Substitutions in an antibody Fv against a YqzH-like protein

The target was a YqzH-like protein from Bacillaceae.

Target sequence: MKNLQDAFYNWLSIKVVSNARPNDKAAQETLAYFDAVLKEDYHVEKILQIEEKEDLYYVHYMHQGEKKSMRFPKELVDFMLQAIEKEPHKYPIIE

Starting Fv, numbered sequentially along each chain: VH: QVQLQQSGPELVKPGASVKISCKASGYTFTSYYISWVKQRPGEGPEWIGRIDPGNGSTSSTGKFKDKATLTADKSSNTAYIHLSSLTSEDSAVYFCARLAPGEPLDYWGQGTTLTVSS VL: DIQMTQSPASLSASVGEAVTITCRLSENFLNIIAWYQQKQGKSPQLLVYRIFRRAEGVPSRFSGSGSGTQFSLKINSLQPEDFGTYYCQHGPLGLITFGGGTKLEIK

A model of the two together, with the target as the first chain:
Amino acid sequence: MKNLQDAFYNWLSIKVVSNARPNDKAAQETLAYFDAVLKEDYHVEKILQIEEKEDLYYVHYMHQGEKKSMRFPKELVDFMLQAIEKEPHKYPIIE
Amino acid sequence: QVQLQQSGPELVKPGASVKISCKASGYTFTSYYISWVKQRPGEGPEWIGRIDPGNGSTSSTGKFKDKATLTADKSSNTAYIHLSSLTSEDSAVYFCARLAPGEPLDYWGQGTTLTVSS
Amino acid sequence: DIQMTQSPASLSASVGEAVTITCRLSENFLNIIAWYQQKQGKSPQLLVYRIFRRAEGVPSRFSGSGSGTQFSLKINSLQPEDFGTYYCQHGPLGLITFGGGTKLEIK
């Protein structure tokens, strides 16, 4: 569970970045990497939706034939996008 | 039987340029990036950049932006690094390595030693 | 800026011992971690990718682990061929950074 939570944290963090930078191929590839981690390493069957509620993200997903959810503070998840936006020349968009 | 075969060692004068080749075999050349890595004696590897051989798109670190130019020739399955305005700081072993998108460097060339000597 | 610190810088151990090499990120930032072994005069070779998956042909005495900001490579029951230099790699957003290395020497 703890390693699955870390995998979802990484996935959600890059999902937020990829949504903000839709033409960034490297961000898309990094998102695909964590998609594969969730599916192949942790057997997550499907990600259903991401819900924003107050200061939290909720990720709803199918695992072991059951609908489950995890929650993350927005500040923690958004840190990655904020770090990239603070120094965009170190994280160029790669098309 | 993936193989990356690099060109032989180079001995050059300061201020010159050099082009190192990396010929790929055993896989579909355009399906993987080729990365280039510099390693000075006694130091760790340092990533230079990558090229998508399918469309020629490159990315590199800012340190190497004006030093290294990456190209690829699909017809010969060969990637190249061109190093310009050489100084003694460019003396190193240069490796090419295969990179699947979002994955590690899984196959490496044998390395090409570049010596810049006055 | 994400810094990556590898420790120890050097390590002496005997055949049959277990060792652990650590790579730490300054921030929890995309856990894309691989480990390489490099013998003197040779190119690096991939050992571990995706934190814990062994590359093809890598013996089971090599194992990767970690989460958050700290990642480790463990070598159980060292063999003579395991001596050399080990590097971790972090690779987010199409960018690749190597750790400073750990030189593993026979005692």

All structures and outcomes described here were computed predictions, not measurements.

The first trial made light-chain F29M in CDR-L1, and predicted affinity was essentially preserved. The phenylalanine had rested against target M80 and Y91. Methionine kept only M80, which light-chain L93 now also reached, so a flexible hydrophobic side chain seemed an adequate stand-in for the ring. The starting design remained the baseline, the best design so far and the parent of the next variant.

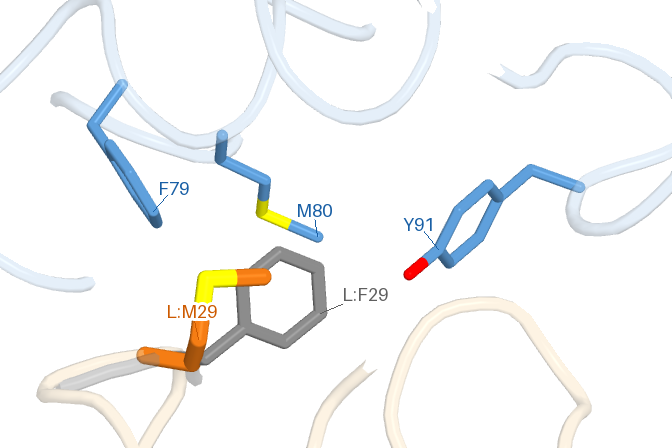
Light-chain F29M is shown with target F79, M80 and Y91, with the old side chain gray, the new one orange and target residues blue. Dashes in these pictures mark polar contacts in a single prediction; only those that persist from model to model count as bonds in the text.

Light-chain N31I, also in CDR-L1, was predicted to compromise binding. The asparagine had hydrogen-bonded to target D6 and lain against target N10, to which its backbone made a further hydrogen bond. Isoleucine lost these bonds and only grazed the surface, suggesting that hydrophobic bulk could not replace a polar group here. The substitution was dropped.

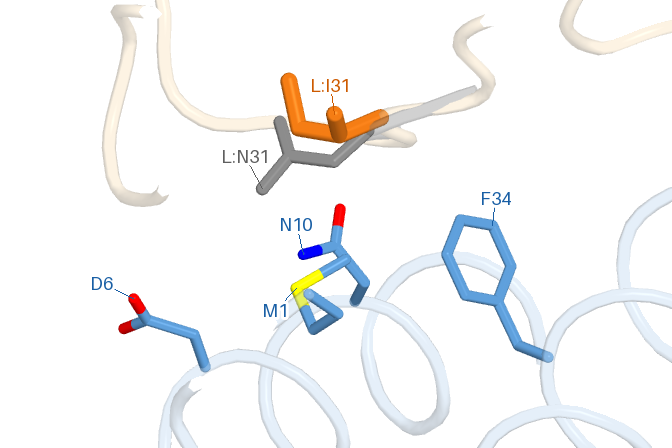
Light-chain N31I is shown with target M1, D6, N10 and F34.

Light-chain N31D was classed by the prediction as affinity-enhancing. Aspartate gave up the bond to target D6 but kept the contacts with N10, and it settled against target M1, hydrogen-bonding to its backbone. Light-chain I51 and G66 also engaged M1, although light-chain D1 lost its salt bridge to target K90. The benefit probably came from securing the start of the target chain with a small hydrogen-bond acceptor. This variant became the baseline.

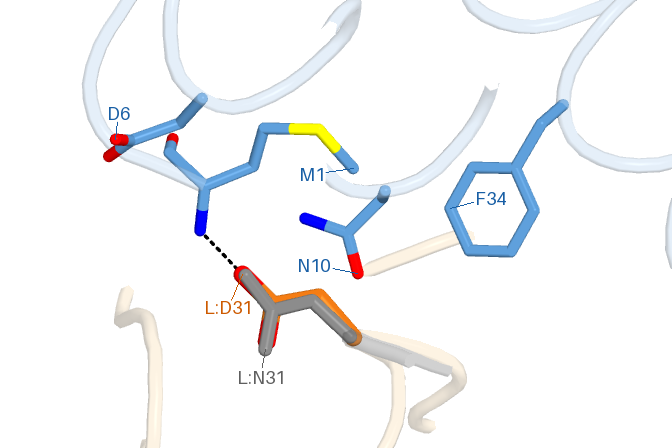
Light-chain N31D is shown with target M1, D6, N10 and F34.

Where heavy-chain E103K was made in CDR-H3, predicted affinity fell sharply. Neither side chain had a lasting contact with the target, and the only contact lost was a hydrogen bond from light-chain R50 to the backbone of target A36. The charge reversal may have acted indirectly, but the contacts did not explain so large a loss. The baseline was retained.

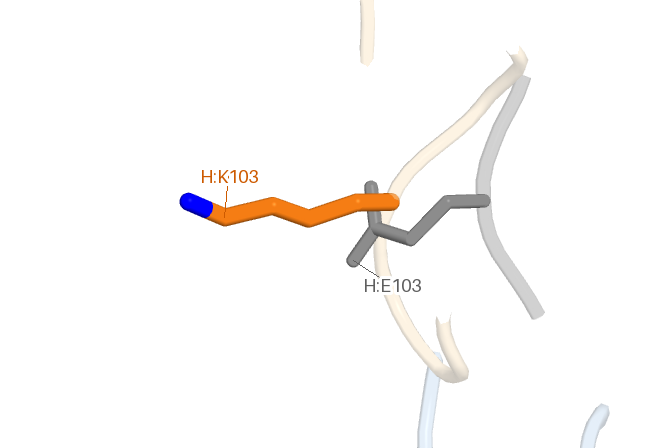
Heavy-chain E103K is shown with no target residue near enough to be drawn.

With light-chain R53L in CDR-L2, binding was expected to weaken. The arginine had formed a salt bridge with target D41, whereas leucine merely brushed that residue. An aliphatic side chain offers a carboxylate neither a countercharge nor a hydrogen bond, which probably accounted for the loss. Arginine stayed.

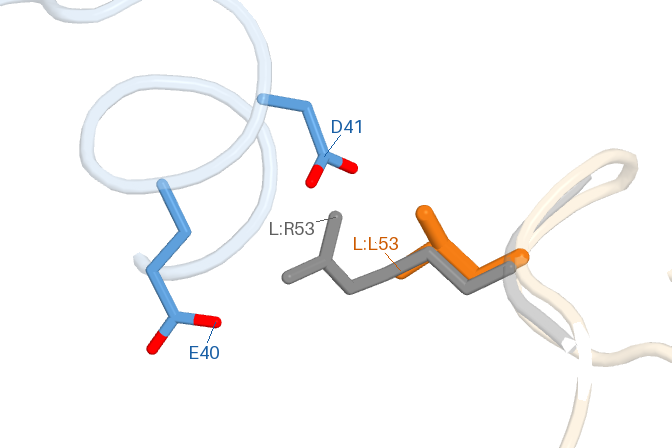
Light-chain R53L is shown beside target E40 and D41.

Light-chain R50M, in the same loop, was computed to be strongly affinity-reducing. The arginine had lain along target Y33 and A36, hydrogen-bonded to the A36 backbone and formed salt bridges with E40 and D41. The variant could not be placed reliably on the target and was discarded. Methionine retains much of arginine's greasy stem, so the charged head appeared to be the part this acidic patch needed.

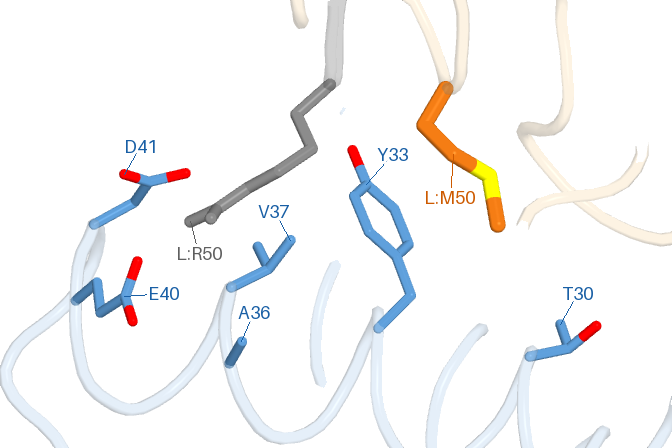
Light-chain R50M is shown with target T30, Y33, A36, V37, E40 and D41.

Where heavy-chain R50G + G102S was combined with light-chain R53K + L95T, modelled affinity dropped steeply. In the baseline, heavy-chain R50 had paired with target E29 and light-chain R53 with target D41, while the other two positions made only glancing contact. No dependable bound structure emerged. Glycine could not have kept the salt bridge to E29, but the loss could not be assigned to any one substitution, and none was kept.

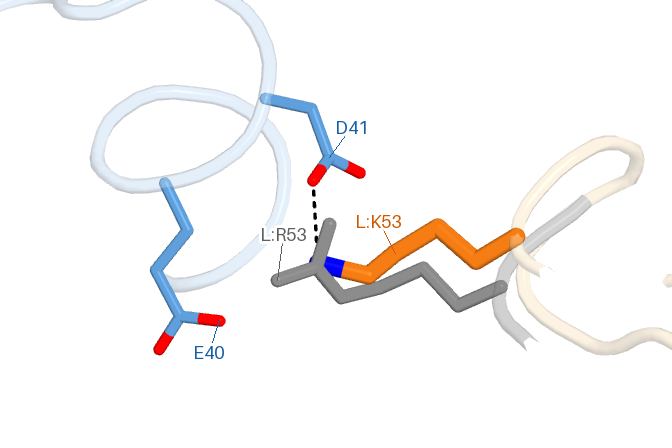
Light-chain R53K is shown beside target E40 and D41.

Light-chain L95I in CDR-L3 was predicted to leave binding much as it was. Leucine had skimmed target K90 and Y91. Isoleucine sat more firmly against Y91, and light-chain D1 regained its salt bridge to K90, yet these contacts brought no clear advantage. The position seemed to accept either aliphatic shape, and the baseline kept leucine.

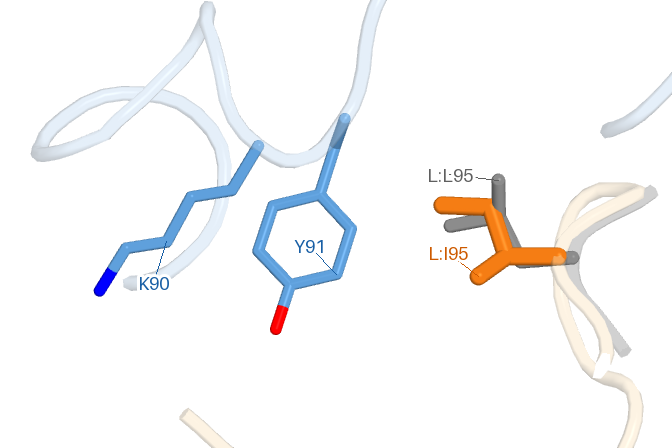
Light-chain L95I is shown beside target K90 and Y91.

The combination light-chain D31F + I33V + R50G + F52L was classed as greatly reducing predicted affinity. It removed the aspartate that held target M1, the arginine that paired with target E40 and D41, and a ring that lay against D41; light-chain I33 had been marginal to the interface. The binding mode became uncertain and the set was rejected. Given light-chain R50M, losing that arginine might have sufficed, though this trial did not separate the effects.

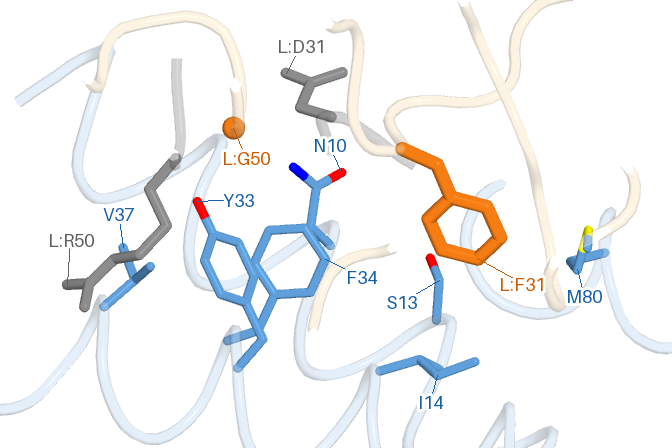
Light-chain D31F + R50G is shown with target N10, S13, I14, Y33, F34, V37 and M80.

Where heavy-chain Y33W + S59A accompanied light-chain L30V + I32R, predicted affinity fell far below the baseline. Heavy-chain Y33 had hydrogen-bonded to target E29, and heavy-chain S59 had touched target I94. Light-chain L30 and I32 had together covered target N10, I14, Y33, F34 and M80. Shortening one side chain and charging the other plausibly suited that largely nonpolar surface poorly, but no trustworthy complex was obtained and the cause remained unresolved. All four were dropped.

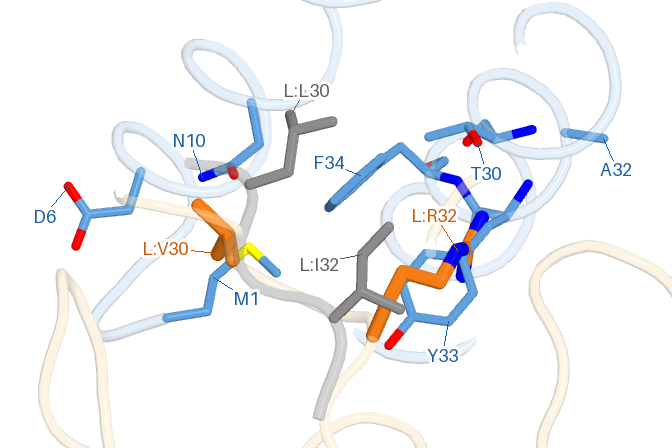
Light-chain L30V + I32R is overlaid on the baseline pose, with target M1, D6, N10, T30, A32, Y33 and F34.

Light-chain L95D was expected to compromise binding severely. Although leucine had made only slight contact with target K90 and Y91, the aspartate variant had no well-defined placement on the target. The nearby lysine apparently did not compensate. Since isoleucine had been tolerated, a hydrophobic residue here may have supported the loop, or a carboxylate may have been costly to shield from water. Leucine was retained.

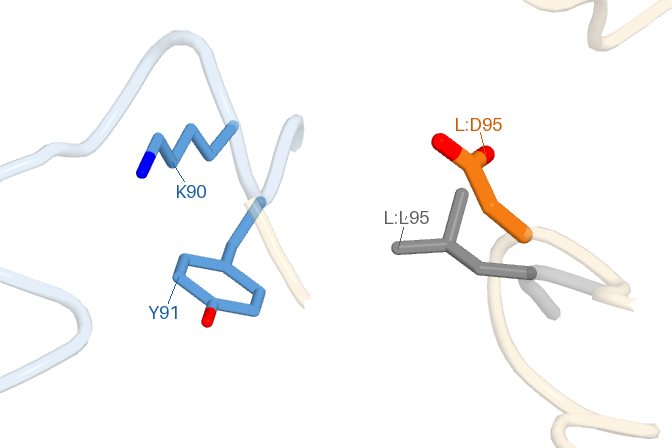
Light-chain L95D is overlaid on the baseline pose, with target K90 and Y91.

Heavy-chain S57K in CDR-H2 was computed to be affinity-enhancing. Serine and lysine alike only just reached target E95, and no salt bridge appeared. Longer-range attraction to this acidic end of the target was a possible reason, though the contacts themselves did not explain the gain. The substitution joined light-chain N31D in the baseline.

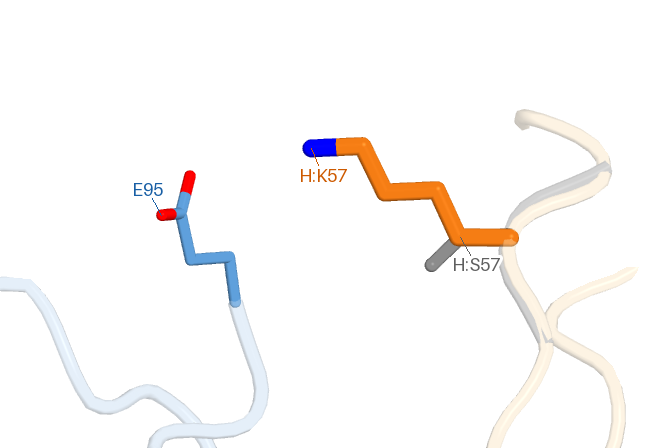
Heavy-chain S57K is shown beside target E95.

Where heavy-chain G102H was made in CDR-H3, predicted affinity held about steady. Glycine had been at the fringe of target E29 and Y33, while histidine lay against target A32 and Y33. There was evidently room for a ring, but its added packing may have been offset by lost backbone freedom. The baseline was unchanged.

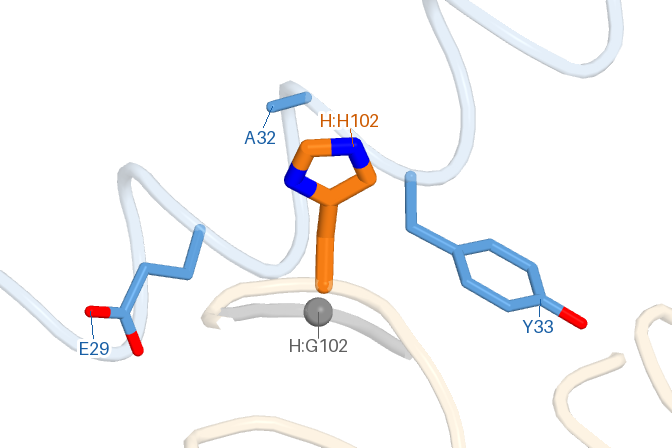
Heavy-chain G102H is shown with target E29, A32 and Y33.

With heavy-chain S59V + A100P + E103K and light-chain P92L, binding was predicted to improve. Valine kept serine's contact with target I94 while offering it a nonpolar partner. Light-chain L92 reached target Y91, whereas proline had only grazed target T30. Light-chain F29 exchanged target I84 for F79 and A83, and light-chain L93 gained target M80. Heavy-chain positions 100 and 103 had no persistent target contact before or after.

Better hydrophobic packing may have outweighed the loss of the salt bridge from heavy-chain R50 to target E29 and of the hydrogen bond from light-chain R50 to target A36, but no single substitution could be credited. Heavy-chain E103K had been very unfavorable alone, so its cost was either masked or altered in this setting. All four entered the baseline.

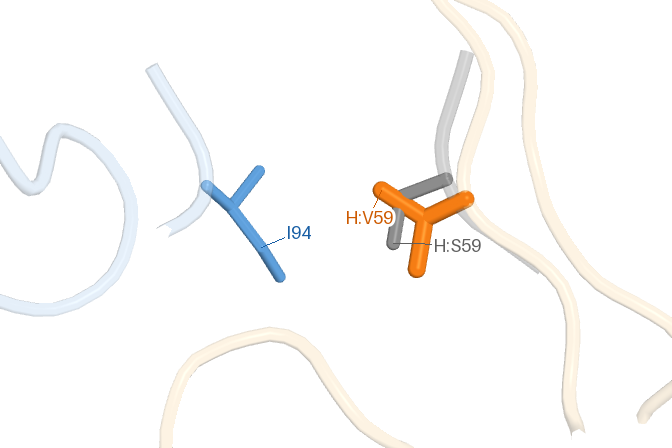
Heavy-chain S59V is shown beside target I94.

Light-chain I32W + R53Q + G94V + L95E was classed by the prediction as strongly affinity-reducing. The set enlarged a residue fitted against target Y33 and F34, removed the charge paired with target D41, added bulk near target A26 and I94, and put an acid near target K90. No convincing complex resulted. The changes at light-chain positions 53 and 95 resembled earlier unfavorable ones, but their shares were unknown, and the baseline stood.

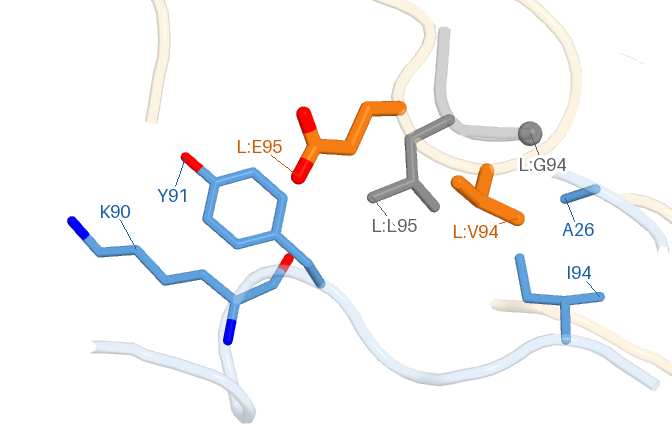
Light-chain G94V + L95E is overlaid on the baseline pose, with target A26, K90, Y91 and I94.

Where heavy-chain R50I + D52W was made with light-chain I33D + R50V, computed affinity plunged. Heavy-chain R50 and light-chain I33 had hardly met the target, but heavy-chain D52 had formed a salt bridge with target K25, as had light-chain R50 with target E40 and D41. The variant's orientation could not be established. Removing charge pairs from both chains was a plausible cause, and the set was discarded.

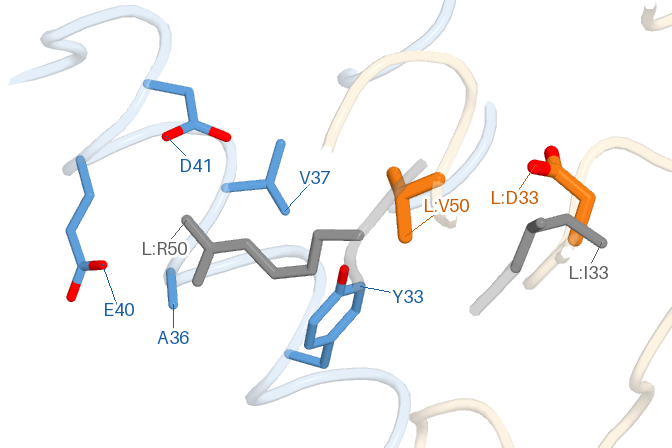
Light-chain I33D + R50V is shown with target Y33, A36, V37, E40 and D41.

Light-chain G94A in CDR-L3 was predicted to impair binding greatly. Neither residue made much contact with the target, but the surrounding packing shifted. Light-chain L92 moved from target Y91 to T30 and Y33, light-chain L93 traded target A27 for A26, and heavy-chain P101 lost target E29. Glycine probably permitted a loop shape or close approach that even a methyl group disturbed, and it was kept.

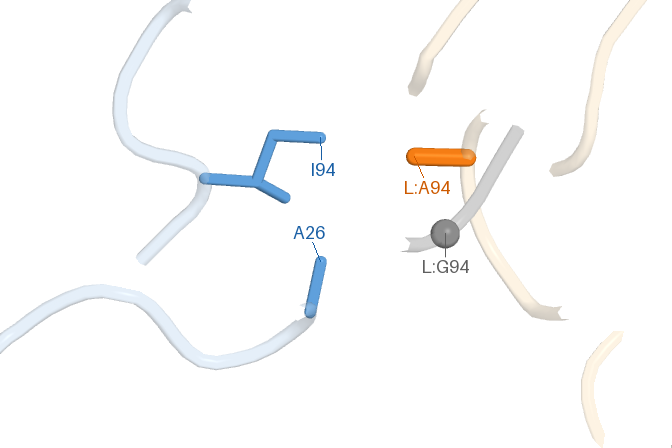
Light-chain G94A is shown with target A26 and I94.

Light-chain L30M in CDR-L1 was computed to be affinity-reducing. Methionine met the same target residues as leucine, namely N10, I14, F34 and M80, while light-chain R53 lost a hydrogen bond to the backbone of target E40. The local contacts offered little explanation, although branched leucine may have filled the site at a lower cost in flexibility. The substitution was not adopted.

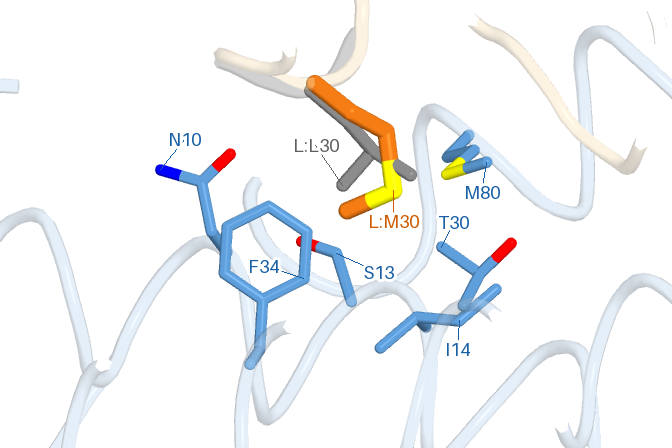
Light-chain L30M is shown with target N10, S13, I14, T30, F34 and M80.

The best design overall carried heavy-chain S57K + S59V + A100P + E103K and light-chain N31D + P92L. It was predicted to bind far better than the starting Fv, and its interface was modelled with confidence.

Final sequence: VH: QVQLQQSGPELVKPGASVKISCKASGYTFTSYYISWVKQRPGEGPEWIGRIDPGNGKTVSTGKFKDKATLTADKSSNTAYIHLSSLTSEDSAVYFCARLPPGKPLDYWGQGTTLTVSS VL: DIQMTQSPASLSASVGEAVTITCRLSENFLDIIAWYQQKQGKSPQLLVYRIFRRAEGVPSRFSGSGSGTQFSLKINSLQPEDFGTYYCQHGLLGLITFGGGTKLEIK

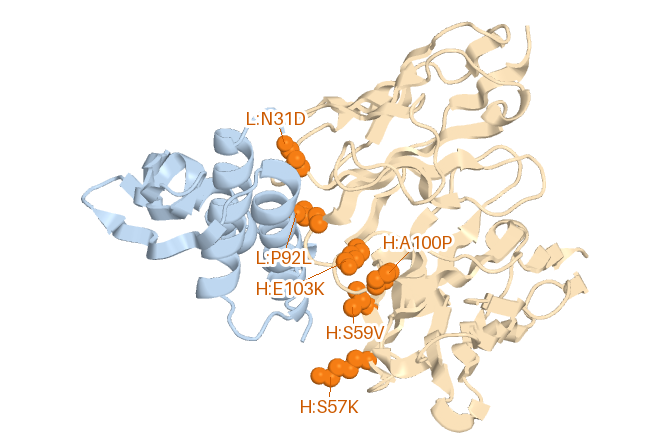
The whole final complex is shown with the target pale blue, the binder pale orange and the side chains that differ from the start as orange spheres.

The predictions favored an interface carried mainly by the light chain. Arginines at light-chain positions 50 and 53 suited the acidic patch of target E40 and D41, with position 50 the more sensitive. Light-chain position 31 favored a small polar residue, and aspartate, engaging target M1 and N10, did best. Hydrophobic light-chain residues at 29, 30, 32, 92 and 93 covered the surface around target I14, Y33, F34, M80 and Y91; methionine was tolerated at 29 but inferior to leucine at 30. In support, heavy-chain Y33 and P101 met target E29, heavy-chain D52 paired with target K25 and heavy-chain V59 lay against target I94, though none was tested alone. Lysine was preferred to serine at heavy-chain position 57, near target E95.

The predictions disfavored neutralizing the CDR-L2 arginines at 50 and 53, making light-chain position 31 hydrophobic, enlarging light-chain G94, placing an acid at light-chain position 95 and introducing heavy-chain E103K by itself. The last three involved residues with little or no target contact, so sparse contact was no assurance that a position could be changed freely.